Biochemist: How does the starting minibinder sit on its target, a stress responsive A/B barrel domain from Bacillales?

Target: MVEHIVLVKFTEAPPAKEIDEVIDRTLDLKNHIPGIVDIQQGRNFSNRSKGYELGLTVRFDSREALERYEPHPKHQEIIAYLKETGLEDIIVVDFDLPS

Starting design: GYSKREISFKEDEGKYWALYELPNGDEKWFAIKGDIWYFYDGDKYIKAEVPKEETDEFIKKVKEEKLSADEFIKLAEETLKRLGVL

Modelled complex:
Amino acid sequence: MVEHIVLVKFTEAPPAKEIDEVIDRTLDLKNHIPGIVDIQQGRNFSNRSKGYELGLTVRFDSREALERYEPHPKHQEIIAYLKETGLEDIIVVDFDLPS
Amino acid sequence: GYSKREISFKEDEGKYWALYELPNGDEKWFAIKGDIWYFYDGDKYIKAEVPKEETDEFIKKVKEEKLSADEFIKLAEETLKRLGVL
């Protein structure tokens, strides 16, 4: 199993409805992309956020599932929407989980 | 459901994709990242490195001819079959 963690930073804070839209579409990916074991996304409420306003965690059943997730059109549409919404930067952490 | 091609070209990523939902609810999709092509026919995934010339010709044709999603996926499928990958 693989854990995929993404932190998202915006140039300016987007309207709350746009963030809700991103979260709704991201959580729906589990219904369309094979190999997602669990997916969660939410607003970062930490005082130590360094300006990264969204957190994402996706658990995949394999490295192949993560590899196929990246190019998937539904995932790419969310990335495009983030860029239109003012995406400034992301941080990605990928690591293996013990079986 | 999804019945339309979406081609998105990102300056720093060079990615292209199309998603097609069949009348029975099955999905077929295609994506290019650099010279790596991904194809999903509703049953299996294909990942293949395609010669740069073939990728360049495909992208040029897609841009010039303004293909529908169906036409885009069909052209991608035909290209992969010709190359012996599909």
């Amino acid at each position: 199993m693989v854990e995929h963690i993404v932190l998202v930073k915006f140039t300016e804070a987007p309207p709350a409805k746009e963030i809700d839209e991103v979260i709704d579409r991201t959580l729906d990916l589990k219904n369309h992309i094979p190999g997602i074991v669990d997916i969660q996304q939410g607003r970062n409420f930490s005082n130590r956020s360094k300006g990264y306003e969204l957190g994402l965690t996706v658990r995949f059943d394999s490295r192949e599932a993560l590899e196929r997730y990246e190019p998937h059109p539904k995932h790419q549409e969310i990335i495009a929407y983030l860029k239109e919404t003012g995406l400034e930067d992301i941080i990605v952490v990928d690591f293996d989980l013990p079986s | 459901g999804y019945s339309k091609r979406e081609i998105s070209f990102k300056e720093d990523e060079g990615k292209y994709w199309a998603l097609y939902e069949l009348p029975n609810g099955d999905e077929k999709w295609f994506a290019i990242k650099g010279d790596i092509w991904y194809f999903y026919d509703g049953d299996k995934y294909i990942k293949a490195e395609v010669p740069k010339e073939e990728t360049d010709e495909f992208i040029k044709k897609v841009k010039e001819e303004k293909l529908s999603a169906d036409e885009f996926i069909k052209l991608a499928e035909e290209t992969l079959k010709r190359l012996g990958v599909l």

Structural biologist: Its sheet lies against a largely helical patch. Binder W17, L19, W29 and Y38 cover the target's P71 to E77 stretch, and binder Y45 rests on target R68. At the edges, binder E13 and K47 form salt bridges with target K83 and E67. None of these binders has been made or assayed; all structures and outcomes are computed.

Biochemist: What do the binder mutations K10L, D12N and W17F do?

Structural biologist: The modelled interface holds about level, so the start remains the incumbent, the best design so far, on which each candidate is built until one beats it. In strand 1, L10 reaches target A80, while N12 gives up a faint touch on target K83. The smaller ring in strand 2 keeps target P73 and Q76 but loses E77.

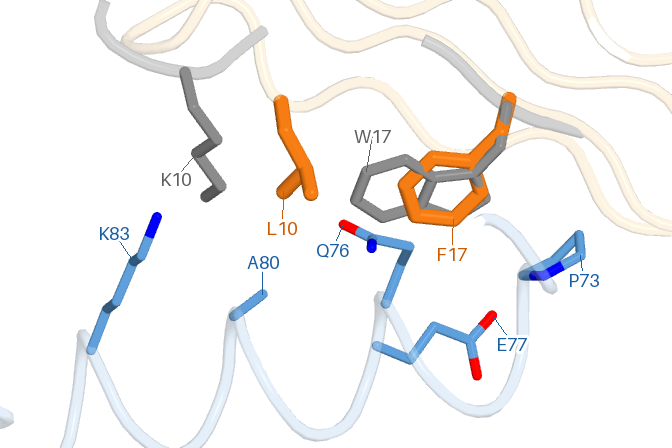
W17F and K10L near target P73, Q76, E77, A80 and K83, with old side chains gray, new ones orange and target residues blue. The close-ups each come from a single predicted structure, whose polar contacts are dashed; the discussion ignores those that don't recur across predictions.

Biochemist: What about S3P and I7L?

Structural biologist: This candidate is about as likely to bind, by the model, and is not kept. Neither loop position steadily contacts the target, before or after.

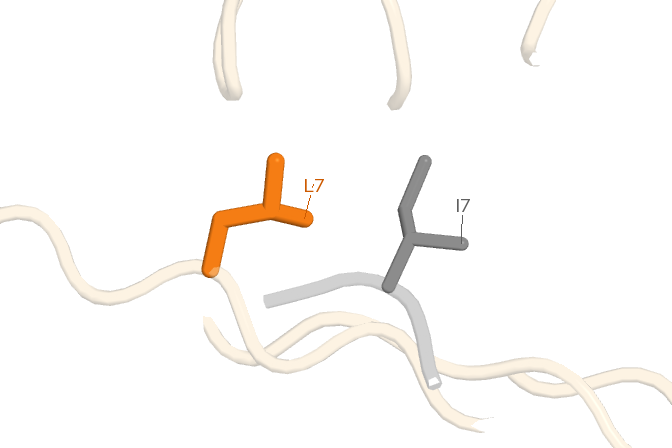
I7L, with the old binder laid onto the new pose.

Biochemist: And K10W, E13D and W29Q?

Structural biologist: They are expected to hurt badly, and the binder's placement becomes uncertain. Glutamine probably cannot replace the broad strand 3 ring covering target P71, H72 and P73, and the shorter aspartate may miss target K83.

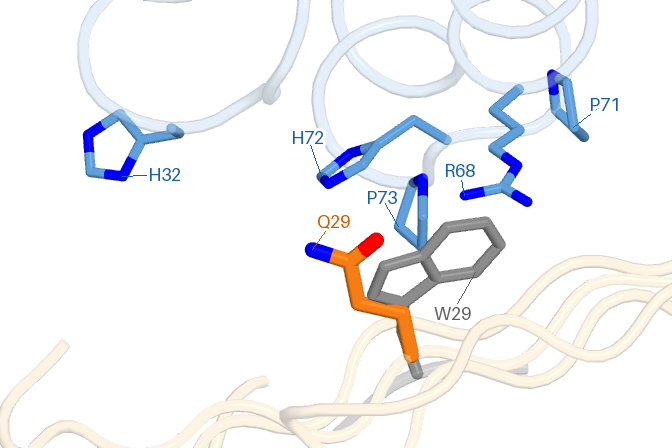
W29Q laid onto the earlier pose, near target H32, R68, P71, H72 and P73.

Biochemist: How do A18L, K33Q and Y45R fare?

Structural biologist: The candidate is less likely to bind, by the model, with no dependable pose. A18 and K33 only graze the target, whereas Y45 in strand 5 lies against target R68, which an arginine might repel.

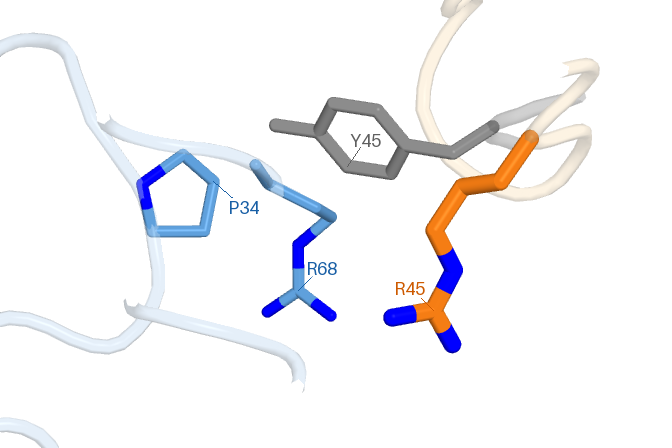
Y45R near target P34 and R68.

Biochemist: What happens with S8R, K10R and L19Y?

Structural biologist: The modelled interface improves greatly, and this becomes the incumbent. Where K10 has no steady partner, R10 forms a salt bridge with target E77. Y19 in strand 2 keeps leucine's contacts with target P73 and K74 and adds H72, plausibly through its broader ring. R8 stays unengaged, but binder K4 gains a backbone hydrogen bond to target K74, and binder I7 meets target P73. The mutations arrive together, so none takes sole credit.

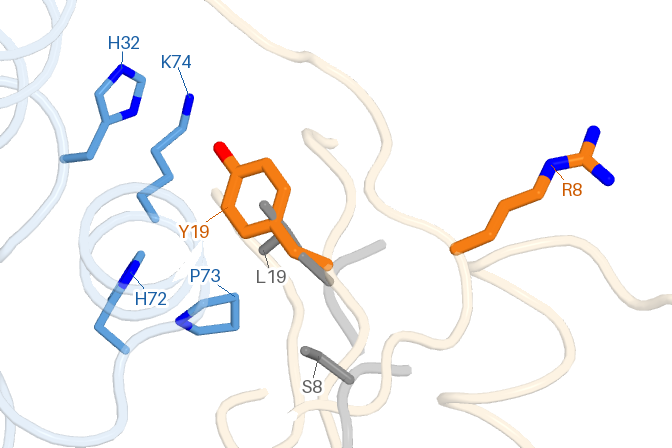
L19Y and S8R, with target H32, H72, P73 and K74.

Biochemist: What about W17Y, E27T and Y40F?

Structural biologist: The modelled interface deteriorates sharply, and the pose shifts. Y17 loses target Q76 and tryptophan's hydrogen bond to target E77. The short T27 in strand 3 touches target H72 but lacks glutamate's hydrogen bonds to it and to target H32. F40 picks up target P34, apparently too little compensation.

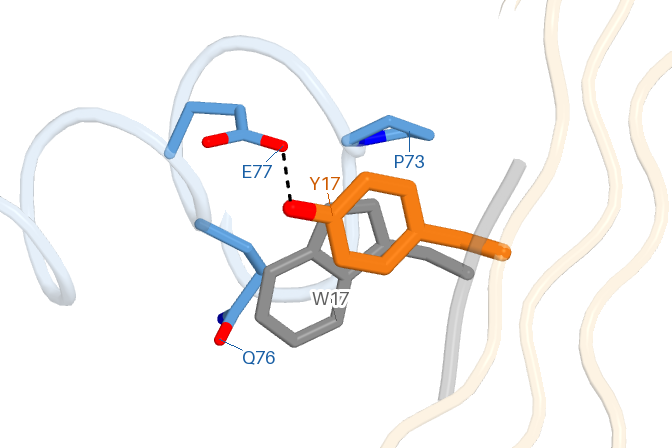
W17Y near target P73, Q76 and E77.

Biochemist: And I7E with R10L?

Structural biologist: The pair is expected to hurt greatly. Position 7 loses its packing against target P73 and E77, and leucine cannot keep the salt bridge to that glutamate. Binder R8 pairs with target E77 and E84 instead, without rescuing the candidate.

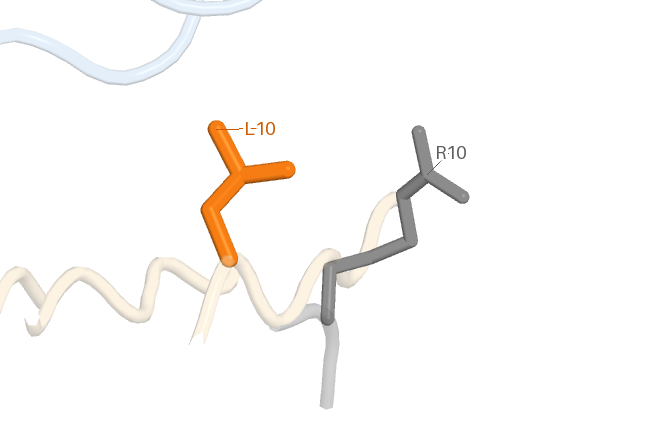
R10L, with the old binder laid onto the new pose.

Biochemist: What do K15I and Y45P do?

Structural biologist: Binding is far less likely, by the model, and no reliable pose emerges. K15 only brushes target E70 and Q76, so I suspect the proline, which removes the ring on target R68 and may disrupt strand 5.

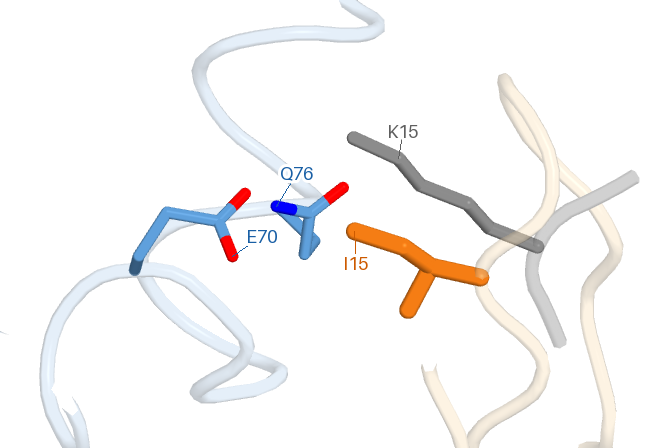
K15I near target E70 and Q76.

Biochemist: How about Y2N and Y38L?

Structural biologist: The modelled interface deteriorates severely, leaving the placement unsure. Both mutations remove aromatic surface that may be needed: Y2 in the loop lies against target E21 and R25, and Y38 in strand 4 against target P71.

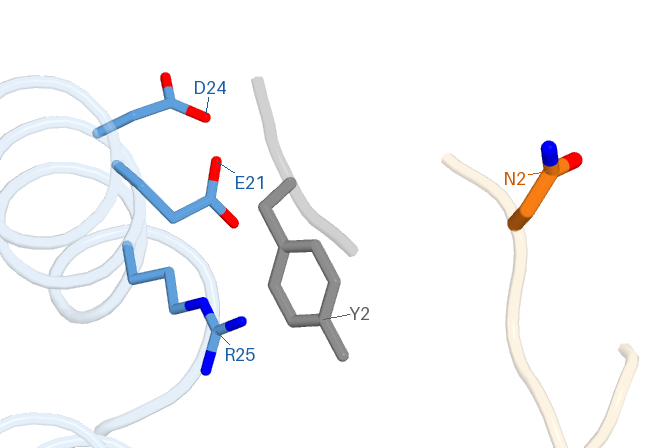
Y2N laid onto the earlier pose, near target E21, D24 and R25.

Biochemist: And S3Y with E13Y?

Structural biologist: They are expected to hurt considerably. Y13 still touches target K83, but a neutral ring cannot keep the salt bridge. Y3 finds no steady partner, and nearby binder K4 and I7 lose their contacts.

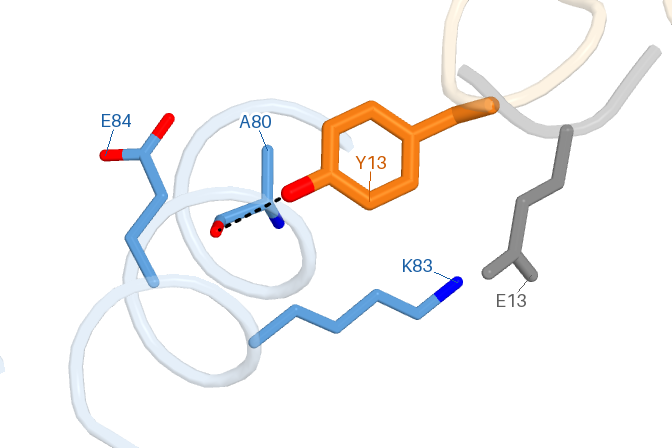
E13Y near target A80, K83 and E84.

Biochemist: What comes of K15D and Y38E?

Structural biologist: The candidate is much less likely to bind, by the model, and cannot be placed reliably. A ring on target P71 is gone, and both new carboxylates could be repelled by the acidic patch around target E70.

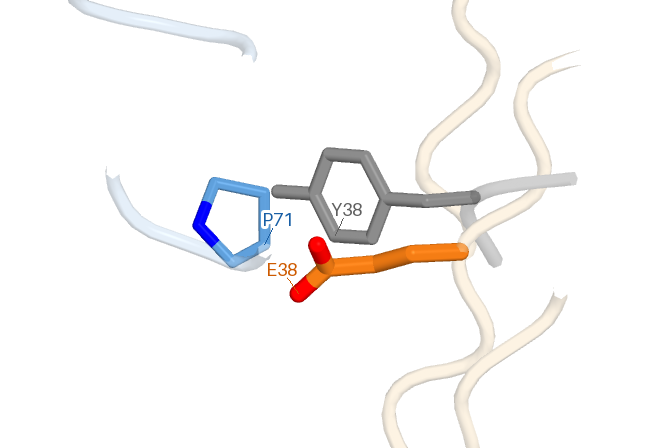
Y38E near target P71.

Biochemist: What about W17Q, Y19S and Y45I?

Structural biologist: The modelled interface deteriorates drastically, with no trustworthy pose. Both strand 2 rings around target P73 give way to smaller polar groups, and target R68 loses its tyrosine partner, probably stripping away much of the packing.

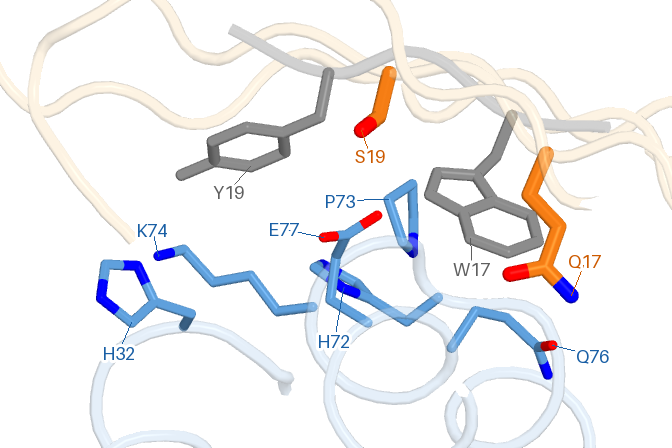
W17Q and Y19S laid onto the earlier pose, near target H72, P73, K74, Q76 and E77.

Biochemist: And R10A, K15L and W17I?

Structural biologist: These are expected to hurt heavily. The pose is unresolved, but alanine and isoleucine cannot supply the salt bridge and hydrogen bond that R10 and W17 offer target E77.

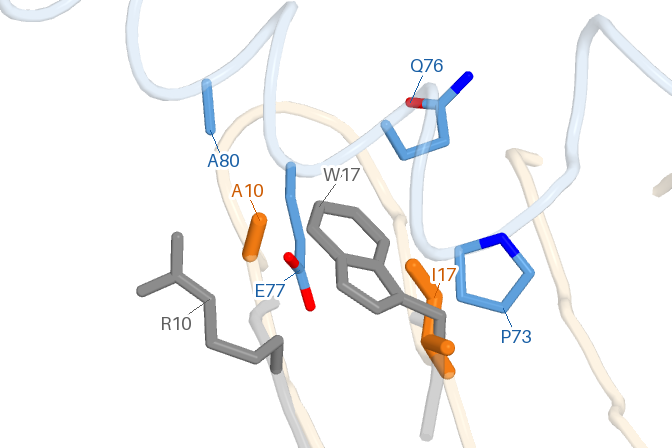
W17I and R10A near target P73, Q76, E77 and A80.

Biochemist: What about I7Y with Y38K?

Structural biologist: The modelled interface deteriorates greatly, with no convincing pose. Lysine replaces the ring on target P71 with a flexible charge, and tyrosine may be too bulky where I7 meets target P73 and E77.

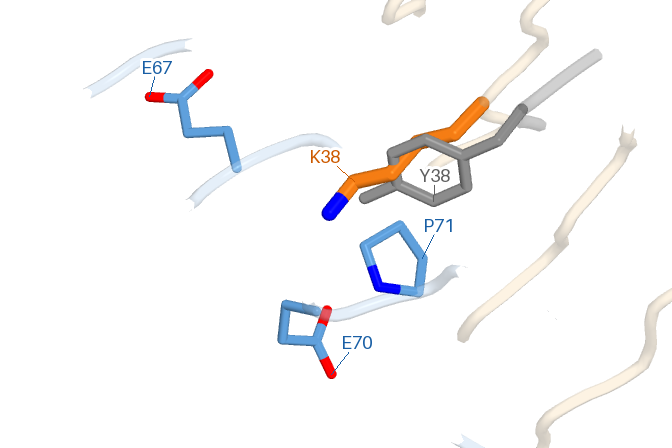
Y38K near target E67, E70 and P71.

Biochemist: How do R10K and A31K fare?

Structural biologist: Binding becomes far less likely, by the model, with no settled placement. Lysine keeps the charge at position 10, yet makes no steady contact there in the starting design. K31 may also crowd a charge into the strand 3 spot where alanine meets target P71.

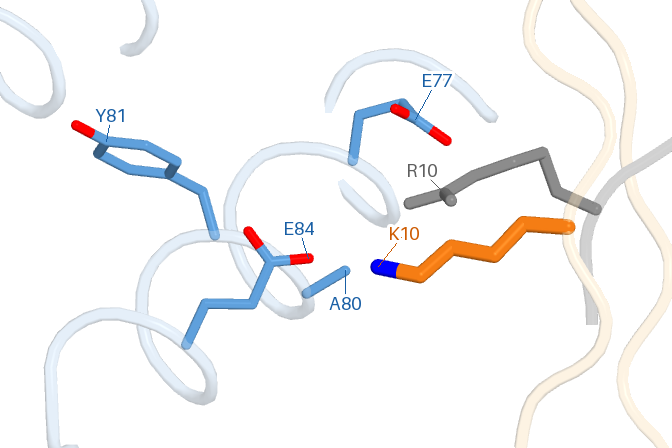
R10K laid onto the earlier pose, near target E77, A80, Y81 and E84.

Biochemist: What do E27Q and A31Y do?

Structural biologist: They are expected to help, and this candidate becomes the incumbent. Q27 keeps a hydrogen bond to target H72 and bonds to the backbone of target H32; its amide can donate as well as accept. Y31 retains target P71 and extends to Q76. Either mutation could explain the gain, which comes despite binder K15 now lying near the like-charged target K83.

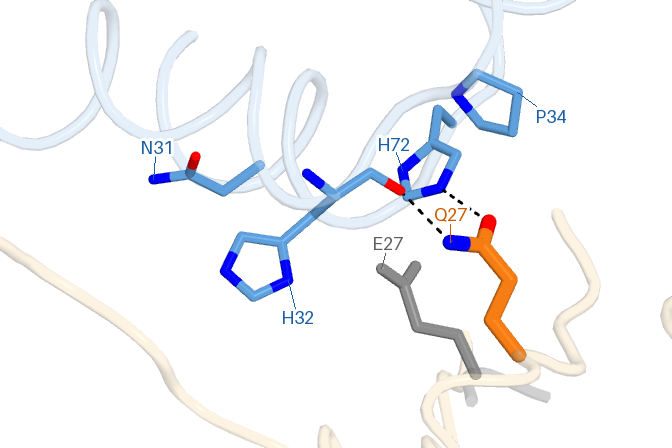
E27Q near target N31, H32, P34 and H72.

Biochemist: And Y31V with Y45W?

Structural biologist: The modelled interface deteriorates steeply, and the pose becomes doubtful. Valine is probably too short to span target P71 and Q76, and tryptophan may fit poorly against target R68. Since alanine is tolerated at 31, lost reach alone seems an incomplete explanation.

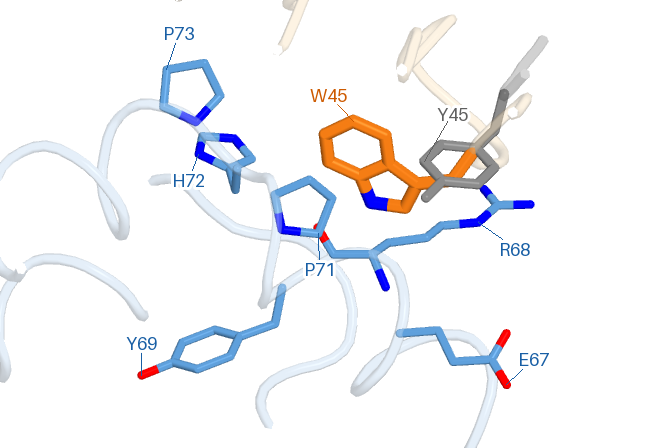
Y45W laid onto the earlier pose, near target E67, R68, Y69 and P71.

Biochemist: What about E21K and Y31F?

Structural biologist: The candidate is less likely to bind, by the model. F31 keeps target P71 and Q76, and K21 in strand 2 only skims target N31 and H32. Elsewhere, binder K4 and I7 disengage and binder E6 nears target E77, a like charge. The local contacts do not explain those changes.

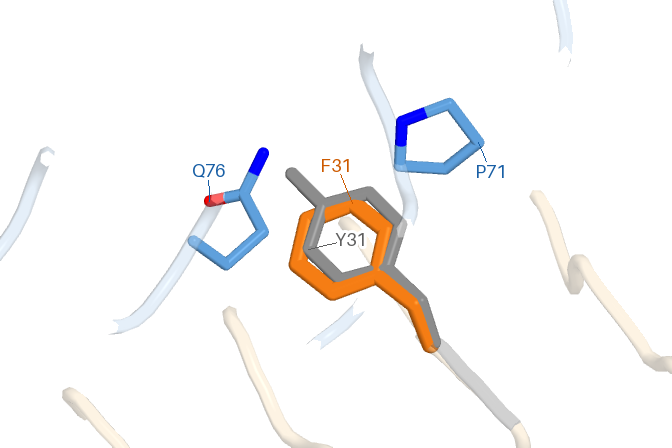
Y31F near target P71 and Q76.

Biochemist: And R10H with Y19D?

Structural biologist: They are expected to hurt greatly. The pose shifts, and H10 lies against target A80 and K83, with no salt bridge to E77. The small, charged D19 keeps target P73 but loses H72 and K74.

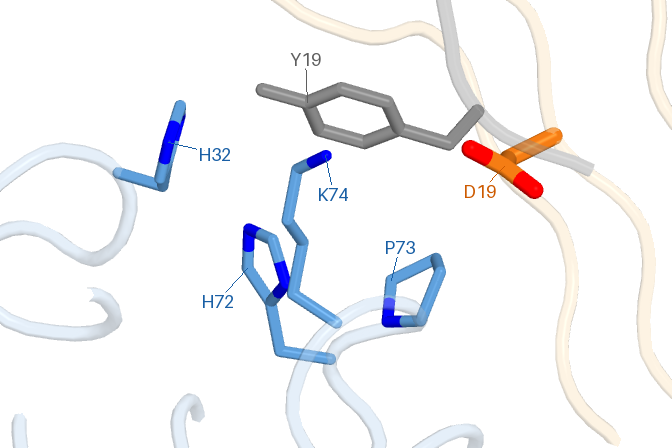
Y19D near target H32, H72, P73 and K74.

Biochemist: Which design is best overall?

Structural biologist: The one carrying S8R, K10R, L19Y, E27Q and A31Y. Its interface is confidently predicted, and it is far more likely to bind than the start, by the model.

Final design: GYSKREIRFREDEGKYWAYYELPNGDQKWFYIKGDIWYFYDGDKYIKAEVPKEETDEFIKKVKEEKLSADEFIKLAEETLKRLGVL

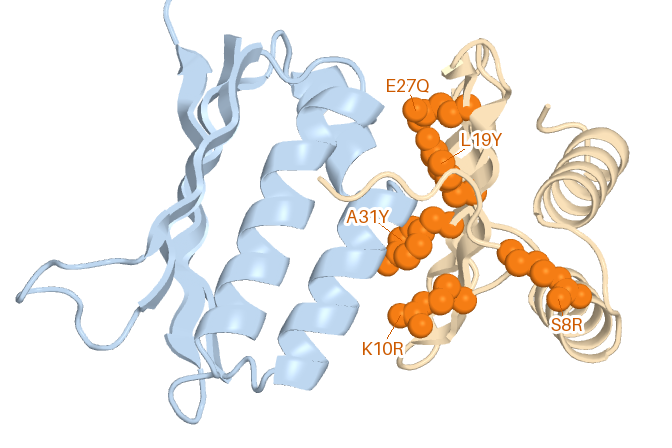
The final complex, with the target pale blue, the binder pale orange and side chains that differ from the start as orange spheres.

Biochemist: So what does this target want from a binder?

Structural biologist: The predictions favor an aromatic sheet face around target P71 and P73, built from binder W17, Y19, W29, Y31 and Y38, with Y45 against target R68. Around it, they favor arginine at binder position 10 for target E77, acids at 12 and 13 for target K83, and a hydrogen-bonding glutamine at 27 for target H32 and H72. Binder Y2, K4 and I7 add loop contacts that appear worth preserving.

They disfavor trading those rings for small or charged side chains, removing the salt bridges, or putting proline in strand 5. Because every candidate combines mutations, each preference at a single position remains an inference.